# Tuning an antibody against a halobacterial UBC core domain

The target is a UBC core domain-containing protein from Halobacteria, and the binder is an antibody Fv. All structures and binding effects described here are computed, not measured.

Target: MDEELSKTKMQKQVGDLESSPLPNQYGWELEEDGLNLFVTLPCPKDGTAYELKVNFDNFPQQAPSYQFTEKWPNCPNINEDKGICIDGTRECYTAFNHDERREDWDPDRFNLTTTLQKIYHLMRK

Starting design: VH: QVQLVQSGAEVKKPGSSVKVSCKASGGTSSNGPVIWVRQAPGQGLEWMGRISPLSGTTNYAQKFQGRVTITADKSTTTAYMELSSLRSEDTAVYYCARLTRTGDYALLADWGQGTLVTVSS VL: DIQMTQSPSTLSASVGDRVTITCRASQSISSRLAWYQQKPGKAPKLLIYKASNLQSGVPSRFSGSGSGTEFTLTISSLQPDDFATYYCQQDYVIQYTFGQGTKLEIK

Co-folded model of the target and the binder:
Amino acid sequence: MDEELSKTKMQKQVGDLESSPLPNQYGWELEEDGLNLFVTLPCPKDGTAYELKVNFDNFPQQAPSYQFTEKWPNCPNINEDKGICIDGTRECYTAFNHDERREDWDPDRFNLTTTLQKIYHLMRK
Amino acid sequence: QVQLVQSGAEVKKPGSSVKVSCKASGGTSSNGPVIWVRQAPGQGLEWMGRISPLSGTTNYAQKFQGRVTITADKSTTTAYMELSSLRSEDTAVYYCARLTRTGDYALLADWGQGTLVTVSS
Amino acid sequence: DIQMTQSPSTLSASVGDRVTITCRASQSISSRLAWYQQKPGKAPKLLIYKASNLQSGVPSRFSGSGSGTEFTLTISSLQPDDFATYYCQQDYVIQYTFGQGTKLEIK
């Protein structure tokens, strides 16, 4: 996958996220660095700053990777050993794991904005 | 590599407002969050708030909530901090700093030169 | 808010001394602590990030350690250029806080 194509497709995804109400509603902070998007996700209870790295290598041929950079929230389906395996994450389609899902990655069905919303919902539990 | 250049010193009367600018120059830095910190004479560093220029999201220290407004202009790479209802206690040097990346870690390695705001009646 | 308490407030030492500055957090902040040096009339300068990582361009005589609630900054052999005020700062939560500072004076 051409790095320039992945960057262009990433910028579309980030633009859609920026224009959505979610970053302002949840207090998310965004920073692009190459093919990485860093998302600061404040914990609603105490303001703990979790930082999620979203990597767009070979996107859209492969799903973006979603990994916390340091501290990981303690919640279902978010685990440092297994990563974040939900629909729309690279970890769900490339890692051999106990996930019962067998769907192929589909960039027309899964996007950055809804995937981040699902992750944030899980970490709030 | 990136230089943060702040607007010049200001003298203000109590009850007025001040708006300090912070412009990134000399590079193609990321649009990482910009934070604002102040330091009263002889005192320590006090965090005021931050903005994500990319999302427009702001977070303010509770002490300044209602009096501080932080904004950013992505096209000019400039952030602004406005403090209203100034008091003599707001006399301080105001610093901006930008979160920058070393690998996966965000650091406050790039600081502006500071802007002295003097509030006197 | 997470309170950051530095000790001592003032430290007098001679060139060549090993000095240690302590920073305590009111709750665990994991390793989310930075150290800054500030000289009069200058902006703070980052020395250490994530408790123990030396920032590029900082002399190797500076080191940091700790996790949880207690952290230290050590200067292994004090130089005249190290006369300054030192601050710790946590970024574990969005509401950043700084320690009150430690003024390092040469005896």
């Amino acid at each position: 996958m051409d790095e320039e194509l992945s960057k262009t497709k990433m910028q579309k995804q980030v633009g859609d996220l920026e224009s959505s109400p979610l970053p302002n509603q949840y207090g998310w902070e965004l920073e692009e660095d190459g093919l990485n998007l860093f998302v600061t996700l404040p914990c609603p209870k105490d303001g703990t700053a979790y930082e999620l790295k979203v990597n767009f290598d070979n996107f859209p041929q492969q799903a973006p990777s979603y990994q916390f950079t340091e501290k990981w929230p303690n919640c279902p389906n978010i685990n440092e050993d297994k990563g974040i395996c939900i629909d729309g994450t690279r970890e769900c389609y490339t890692a051999f794991n106990h996930d019962e899902r067998r769907e192929d990655w589909d960039p027309d069905r899964f996007n950055l904005t809804t995937t981040l919303q699902k992750i944030y919902h899980l970490m709030r539990k | 590599q990136v230089q943060l250049v702040q607007s010049g010193a200001e003298v203000k009367k109590p009850g007025s407002s001040v708006k300090v600018s912070c412009k990134a120059s000399g590079g193609t830095s990321s649009n990482g969050p910009v934070i604002w910190v102040r330091q009263a004479p002889g005192q320590g560093l006090e965090w005021m708030g931050r903005i994500s220029p990319l999302s427009g999201t702001t977070n303010y220290a509770q002490k300044f909530q209602g009096r501080v407004t932080i904004t950013a202009d992505k096209s000019t790479t400039t952030a602004y901090m406005e403090l209203s209802s100034l008091r003599s206690e707001d006399t301080a040097v105001y610093y901006c700093a930008r979160l920058t990346r070393t690998g996966d870690y965000a650091l406050l390695a790039d600081w502006g030169q500071g802007t002295l705001v003097t509030v006197s009646s | 808010d997470i309170q950051m308490t530095q000790s001592p407030s003032t430290l007098s030492a001679s060139v060549g001394d090993r000095v240690t500055i302590t920073c305590r957090a009111s709750q665990s902040i994991s390793s989310r602590l930075a150290w800054y040096q500030q000289k009069p009339g200058k902006a703070p300068k980052l020395l250490i990030y994530k408790a123990s990582n030396l920032q590029s361009g900082v002399p190797s005589r500076f080191s940091g350690s700790g996790s949880g609630t207690e952290f230290t900054l050590t200067i292994s052999s004090l130089q005249p250029d190290d006369f300054a005020t030192y601050y710790c700062q946590q970024d574990y939560v969005i509401q950043y806080t700084f320690g009150q500072g430690t003024k390092l004076e040469i005896k």

Numbering runs sequentially along each chain. The Fv sits on an acidic surface made largely of strands. In heavy-chain CDR-H2, R50 pairs with target E29, while S52, S55 and T57 hydrogen-bond to the target backbone. In CDR-H3, R101 forms salt bridges with target E31 and E51, and D104 with target K53. Light-chain R32, Y92 and I94 cover the adjoining surface.

Each design is built on, and compared with, the best so far, called the parent sequence.

## Design 1: heavy-chain T57R

The predicted annotation for T57R is strongly affinity-reducing. Heavy-chain T57 hydrogen-bonds to the backbone of target P23 and W28 and rests against G27. The variant has no reliable pose, but a long, charged arginine plausibly fits poorly so close to the target backbone. The swap is dropped.

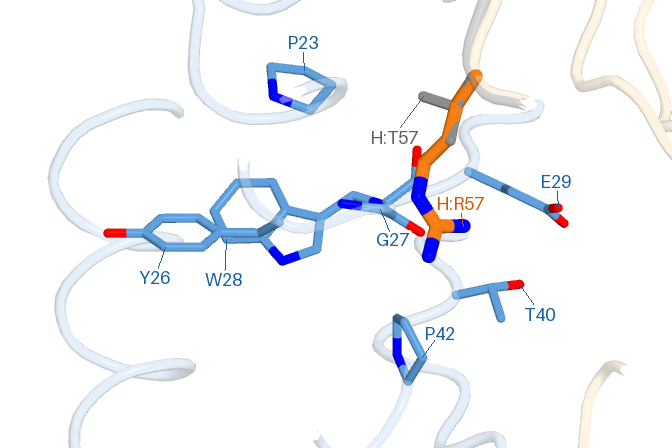
Heavy-chain T57R overlaid on the parent's pose near target P23, G27 and W28, with the old side chain gray, the new one orange and target residues blue. In every panel, a dashed line is a polar contact in that particular model; the description keeps to bonds found in a majority of the models.

## Design 2: heavy-chain L54R and light-chain Y92R

Following L54R/Y92R, the complex is predicted to be far less stable. Heavy-chain L54 lies against target E18, L30 and E31, and light-chain Y92 against target K71. Arginine could disturb the first patch or repel the lysine, but no convincing pose emerges to tell which. Neither swap is kept.

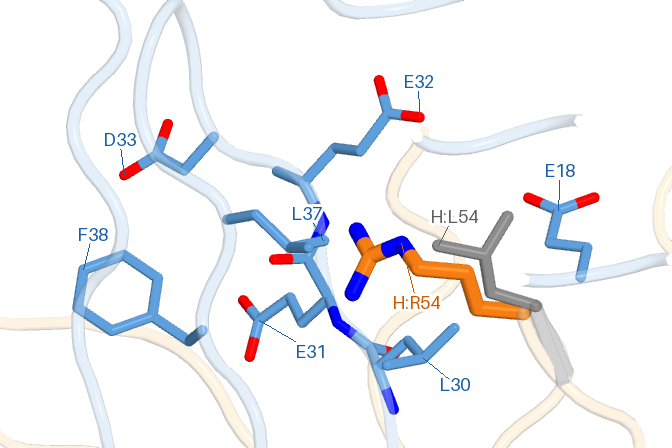
Heavy-chain L54R overlaid on the parent's pose near target E18, L30 and E31.

## Design 3: heavy-chain R101K/A106L and light-chain Y92S

With R101K/A106L/Y92S, predicted affinity falls sharply, and the binder cannot be placed with confidence. Lysine keeps the charge of heavy-chain R101 but lacks the broad guanidinium group that bridges target E31 and E51. Serine removes the light-chain Y92 ring, while heavy-chain A106 has no steady contact to lose. The effects cannot be separated, and the parent sequence stays.

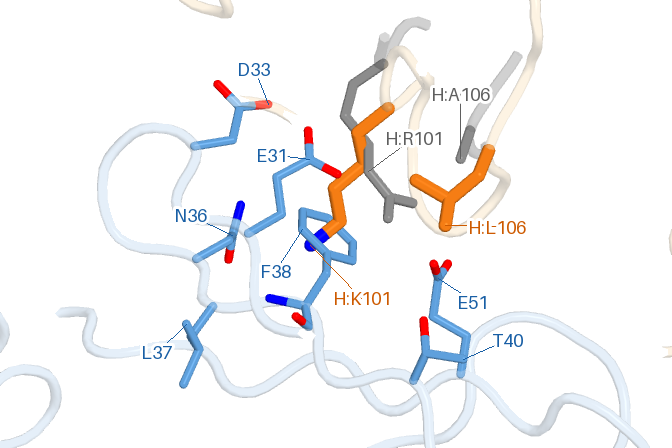
Heavy-chain R101K/A106L overlaid on the parent's pose near target E31, F38 and E51.

## Design 4: heavy-chain N31T and light-chain Y96F

N31T/Y96F is annotated as affinity-enhancing in the prediction. In CDR-H1, N31 only grazes target L30, whereas T31 hydrogen-bonds to the backbone of target E32. Heavy-chain R50 loses its packing against target E29. Light-chain position 96 makes no steady contact either way, so the new bond is a plausible cause, though the swaps are not tested apart. Both enter the parent sequence.

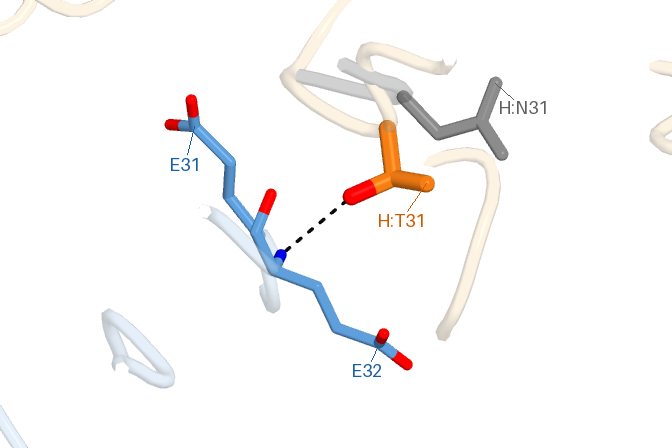
Heavy-chain N31T beside target E31 and E32.

## Design 5: heavy-chain T57I

After T57I, the modelled complex is about equally stable. Isoleucine gives up threonine's bonds to the target backbone and instead packs against target P23, N24, G27 and E29. Light-chain contacts around target A49 also shift. Packing apparently can replace the hydroxyl, which suggests that arginine's trouble here is length or charge. The parent sequence keeps T57.

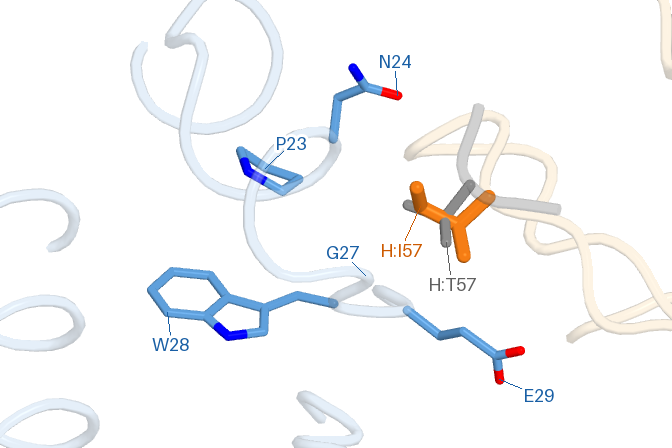
Heavy-chain T57I among target P23, N24, G27 and E29.

## Design 6: heavy-chain S52R/R101I

Through S52R/R101I, the binder's expected affinity drops steeply. Heavy-chain S52 bonds to the backbone of target L30, and R101 pairs with target E31 and E51. Isoleucine cannot form those salt bridges, a likely cost, but without a dependable pose S52R remains suspect too. Both are discarded.

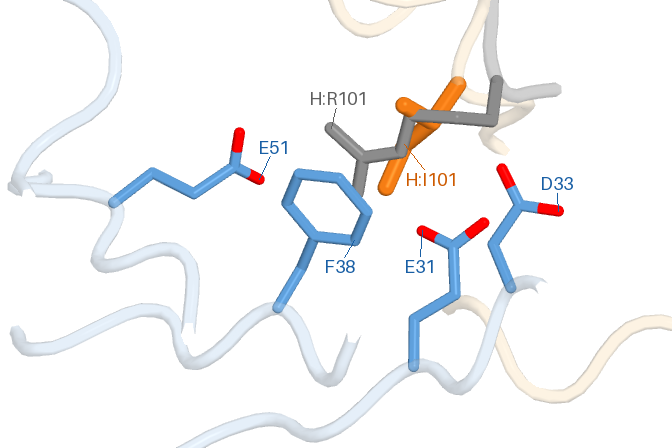
Heavy-chain R101I overlaid on the parent's pose near target E31, F38 and E51.

## Design 7: heavy-chain A106R

The computed annotation for A106R is affinity-enhancing. Alanine at this CDR-H3 position has no lasting contact, whereas arginine forms salt bridges with target E29, E31 and E51 and a hydrogen bond to T40. Heavy-chain D104 loses its packing against target K53. The gain belongs to this single swap, most likely because a long cation reaches the clustered carboxylates. R106 joins the parent sequence.

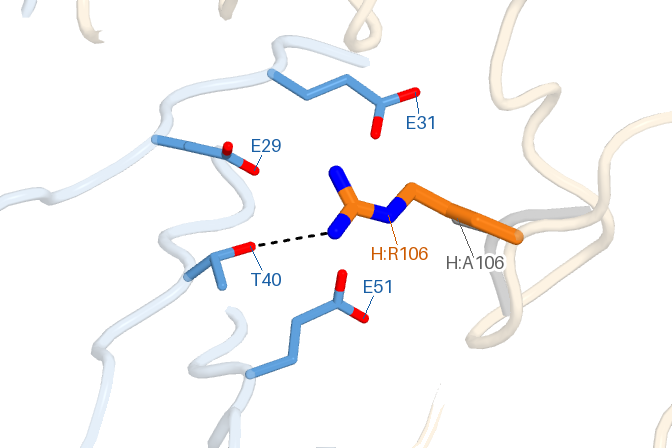
Heavy-chain A106R with target E29, E31, T40 and E51.

## Design 8: light-chain Q55H

Following Q55H, predicted stability is essentially unchanged. Neither glutamine nor histidine at this CDR-L2 position holds a contact with the target, which fits the flat result. The swap is not retained.

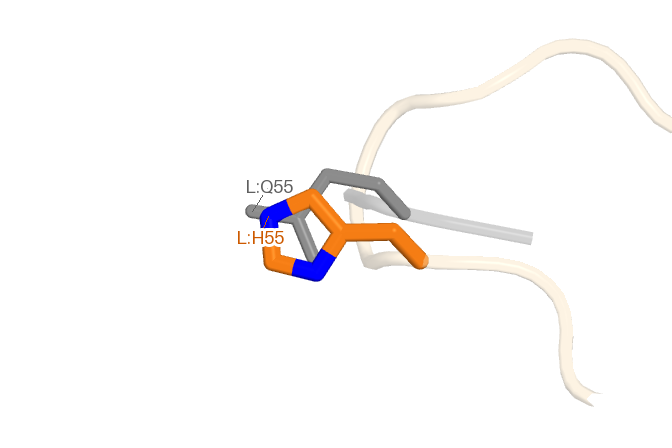
Light-chain Q55H, with no target residue near enough to draw.

## Design 9: light-chain V93S

With V93S, modelled affinity holds steady. In CDR-L3, valine rests on target G47, while the smaller serine only brushes G47 and A49. Light-chain R32 also comes near the like-charged target K71. Valine's packing seems to matter little, and the parent sequence is unchanged.

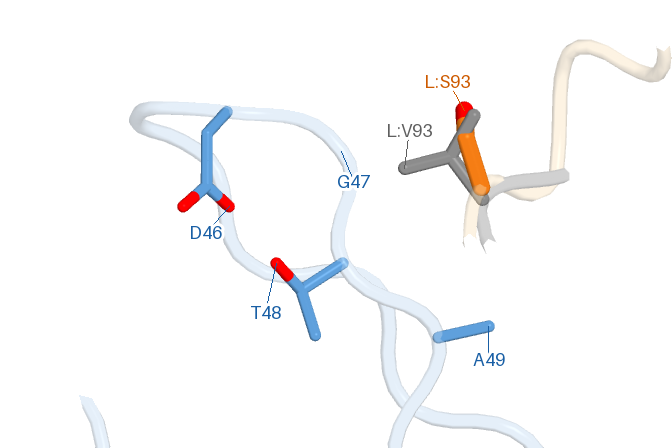
Light-chain V93S beside target G47 and A49.

## Design 10: heavy-chain R101S and light-chain I94L

R101S/I94L is predicted to be strongly affinity-reducing. Heavy-chain S101 offers only a backbone hydrogen bond to target E31, giving up arginine's salt bridges and its packing on target D33 and F38. Light-chain L94 keeps target P42 and trades T40 for A49. The lost charge pairing is the likelier cause, even with R106 present, although neither swap is isolated. Both are dropped.

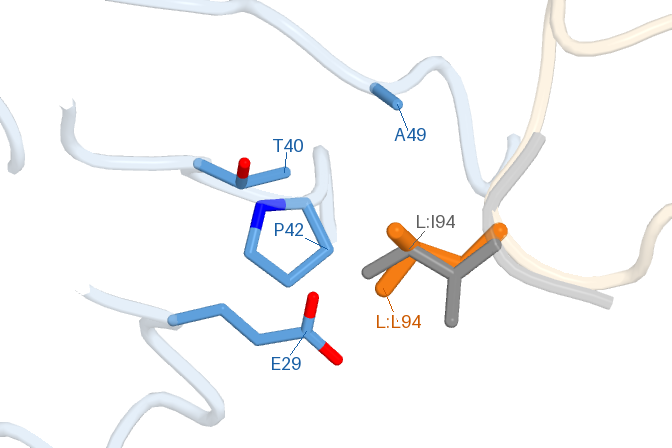
Light-chain I94L near target T40, P42 and A49.

## Design 11: heavy-chain S52I/S55T and light-chain Y92D

After S52I/S55T/Y92D, the computed complex is much less stable. Heavy-chain I52 loses the bond to the backbone of target L30, T55 loses the one to W28, and T31 lets go of E32. Light-chain D92 gains a salt bridge with target K71 but gives up the parent's packing on T48 and main-chain bond with A49. The new charge pair apparently cannot offset these losses, and the parent sequence stands.

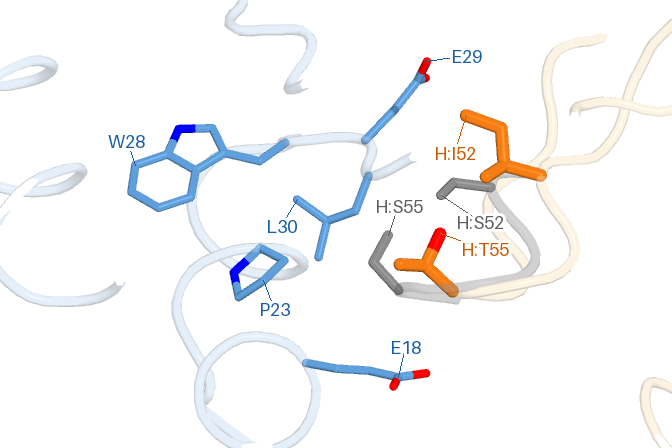
Heavy-chain S52I/S55T near target W28, E29 and L30.

## Design 12: heavy-chain P33T and light-chain S30D

Through P33T/S30D, expected affinity stays about level. Both original residues barely reach the target. Heavy-chain T33 now hydrogen-bonds to target E29, and light-chain D30 pairs with target K71. However, heavy-chain R106 loses its bridge to target E31, and light-chain I94 leaves target T40. Gains and losses may cancel, and the pair is not carried forward.

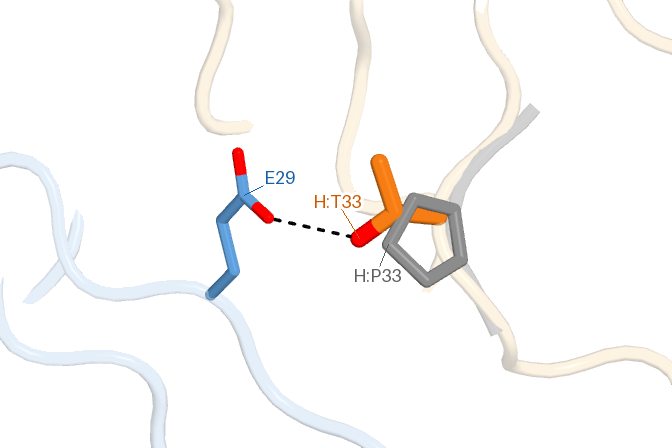
Heavy-chain P33T beside target E29.

## Design 13: heavy-chain R106F and light-chain Y92L

The prediction marks R106F/Y92L as strongly affinity-reducing, and no trustworthy pose results. Phenylalanine cannot reproduce the salt bridges of heavy-chain R106 and would put a nonpolar ring among the target's glutamates. Leucine also replaces the light-chain ring that lies on target T48, so both may contribute. Neither is kept.

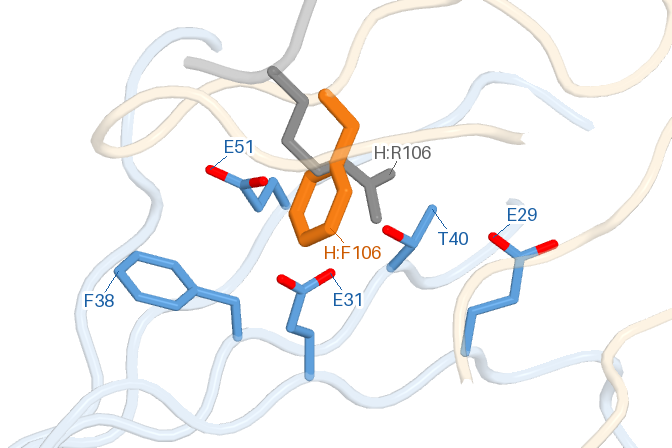
Heavy-chain R106F overlaid on the parent's pose near target E29, E31 and E51.

## Design 14: heavy-chain S52Y and light-chain V93H

Following S52Y/V93H, the complex is predicted to be about as stable as before. Heavy-chain Y52 exchanges serine's backbone bond for packing across target E29, L30 and E31, so this position can accommodate bulk. Light-chain H93 bonds to the backbone of target D46, and I94 to that of G47. Meanwhile, heavy-chain T31, L54 and T57 lose contacts with target E32, E18 and N24, respectively. The trade appears even, and the parent sequence stays.

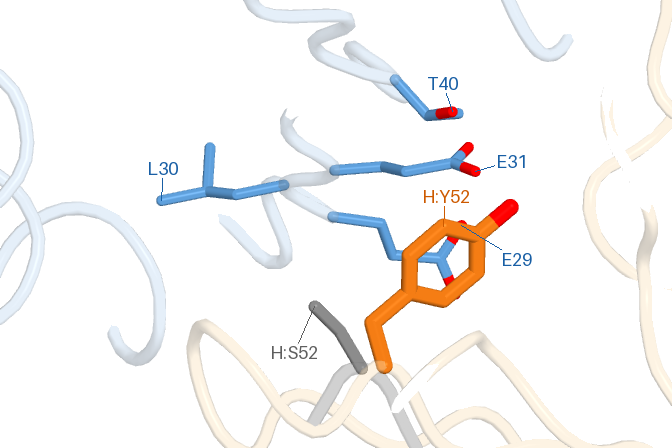
Heavy-chain S52Y against target E29, L30 and E31.

## Design 15: heavy-chain P33T/L107Q and light-chain V93S

With P33T/L107Q/V93S, predicted affinity rises. Heavy-chain T33 hydrogen-bonds to target E29, which proline hardly touches, while position 107 has no steady contact before or after. Light-chain S93 replaces valine's packing with a bond to the backbone of target G47. Light-chain I94 also bonds to G47 through its main chain and shifts from target T40 to A49. V93S alone and P33T with S30D are both predicted to be neutral, so the gain may depend on the combination or on an indirect effect of L107Q. All three swaps are kept.

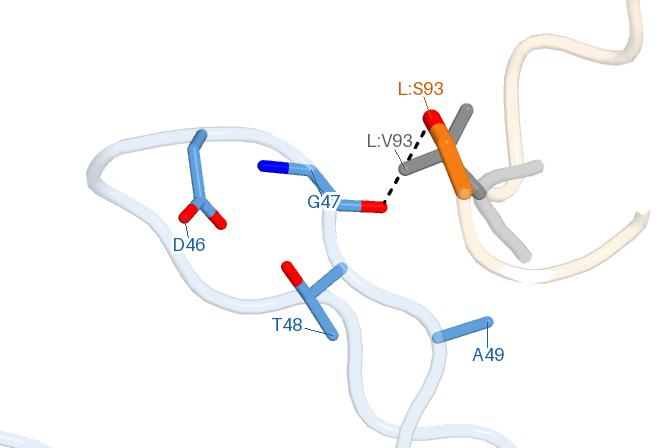
Light-chain V93S beside target D46, G47, T48 and A49.

## The resulting design

Design 15 is the best overall, with a confidently modelled interface and a predicted affinity far above that of the start. It carries heavy-chain N31T/P33T/A106R/L107Q and light-chain V93S/Y96F.

Final design: VH: QVQLVQSGAEVKKPGSSVKVSCKASGGTSSTGTVIWVRQAPGQGLEWMGRISPLSGTTNYAQKFQGRVTITADKSTTTAYMELSSLRSEDTAVYYCARLTRTGDYRQLADWGQGTLVTVSS VL: DIQMTQSPSTLSASVGDRVTITCRASQSISSRLAWYQQKPGKAPKLLIYKASNLQSGVPSRFSGSGSGTEFTLTISSLQPDDFATYYCQQDYSIQFTFGQGTKLEIK

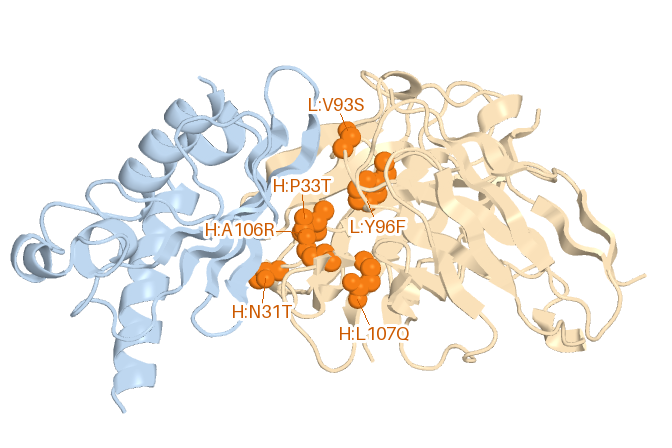
The final complex, with the target pale blue, the binder pale orange and side chains that differ from the start shown as orange spheres.

## What this target wants

The predictions favor arginine facing the target's acidic strands. Heavy-chain R101 and R106 pair with target E31 and E51, and R50 with E29. Farther out, heavy-chain K74 meets target E18, heavy-chain D104 meets target K53, and light-chain R32 and K50 meet target E70.

Exposed target backbone suits small hydroxyl side chains at heavy-chain 31, 52, 55 and 57 and light-chain 93, although isoleucine at 57 and, in combination, tyrosine at 52 are tolerated. Heavy-chain T33 adds a bond to target E29, while heavy-chain L54 and light-chain Y92 and I94 supply packing.

The predictions argue against adding arginine indiscriminately, most clearly at heavy-chain 57. They also discourage replacing heavy-chain R101 or R106 or light-chain Y92: every design that does so fares far worse, though always alongside other swaps.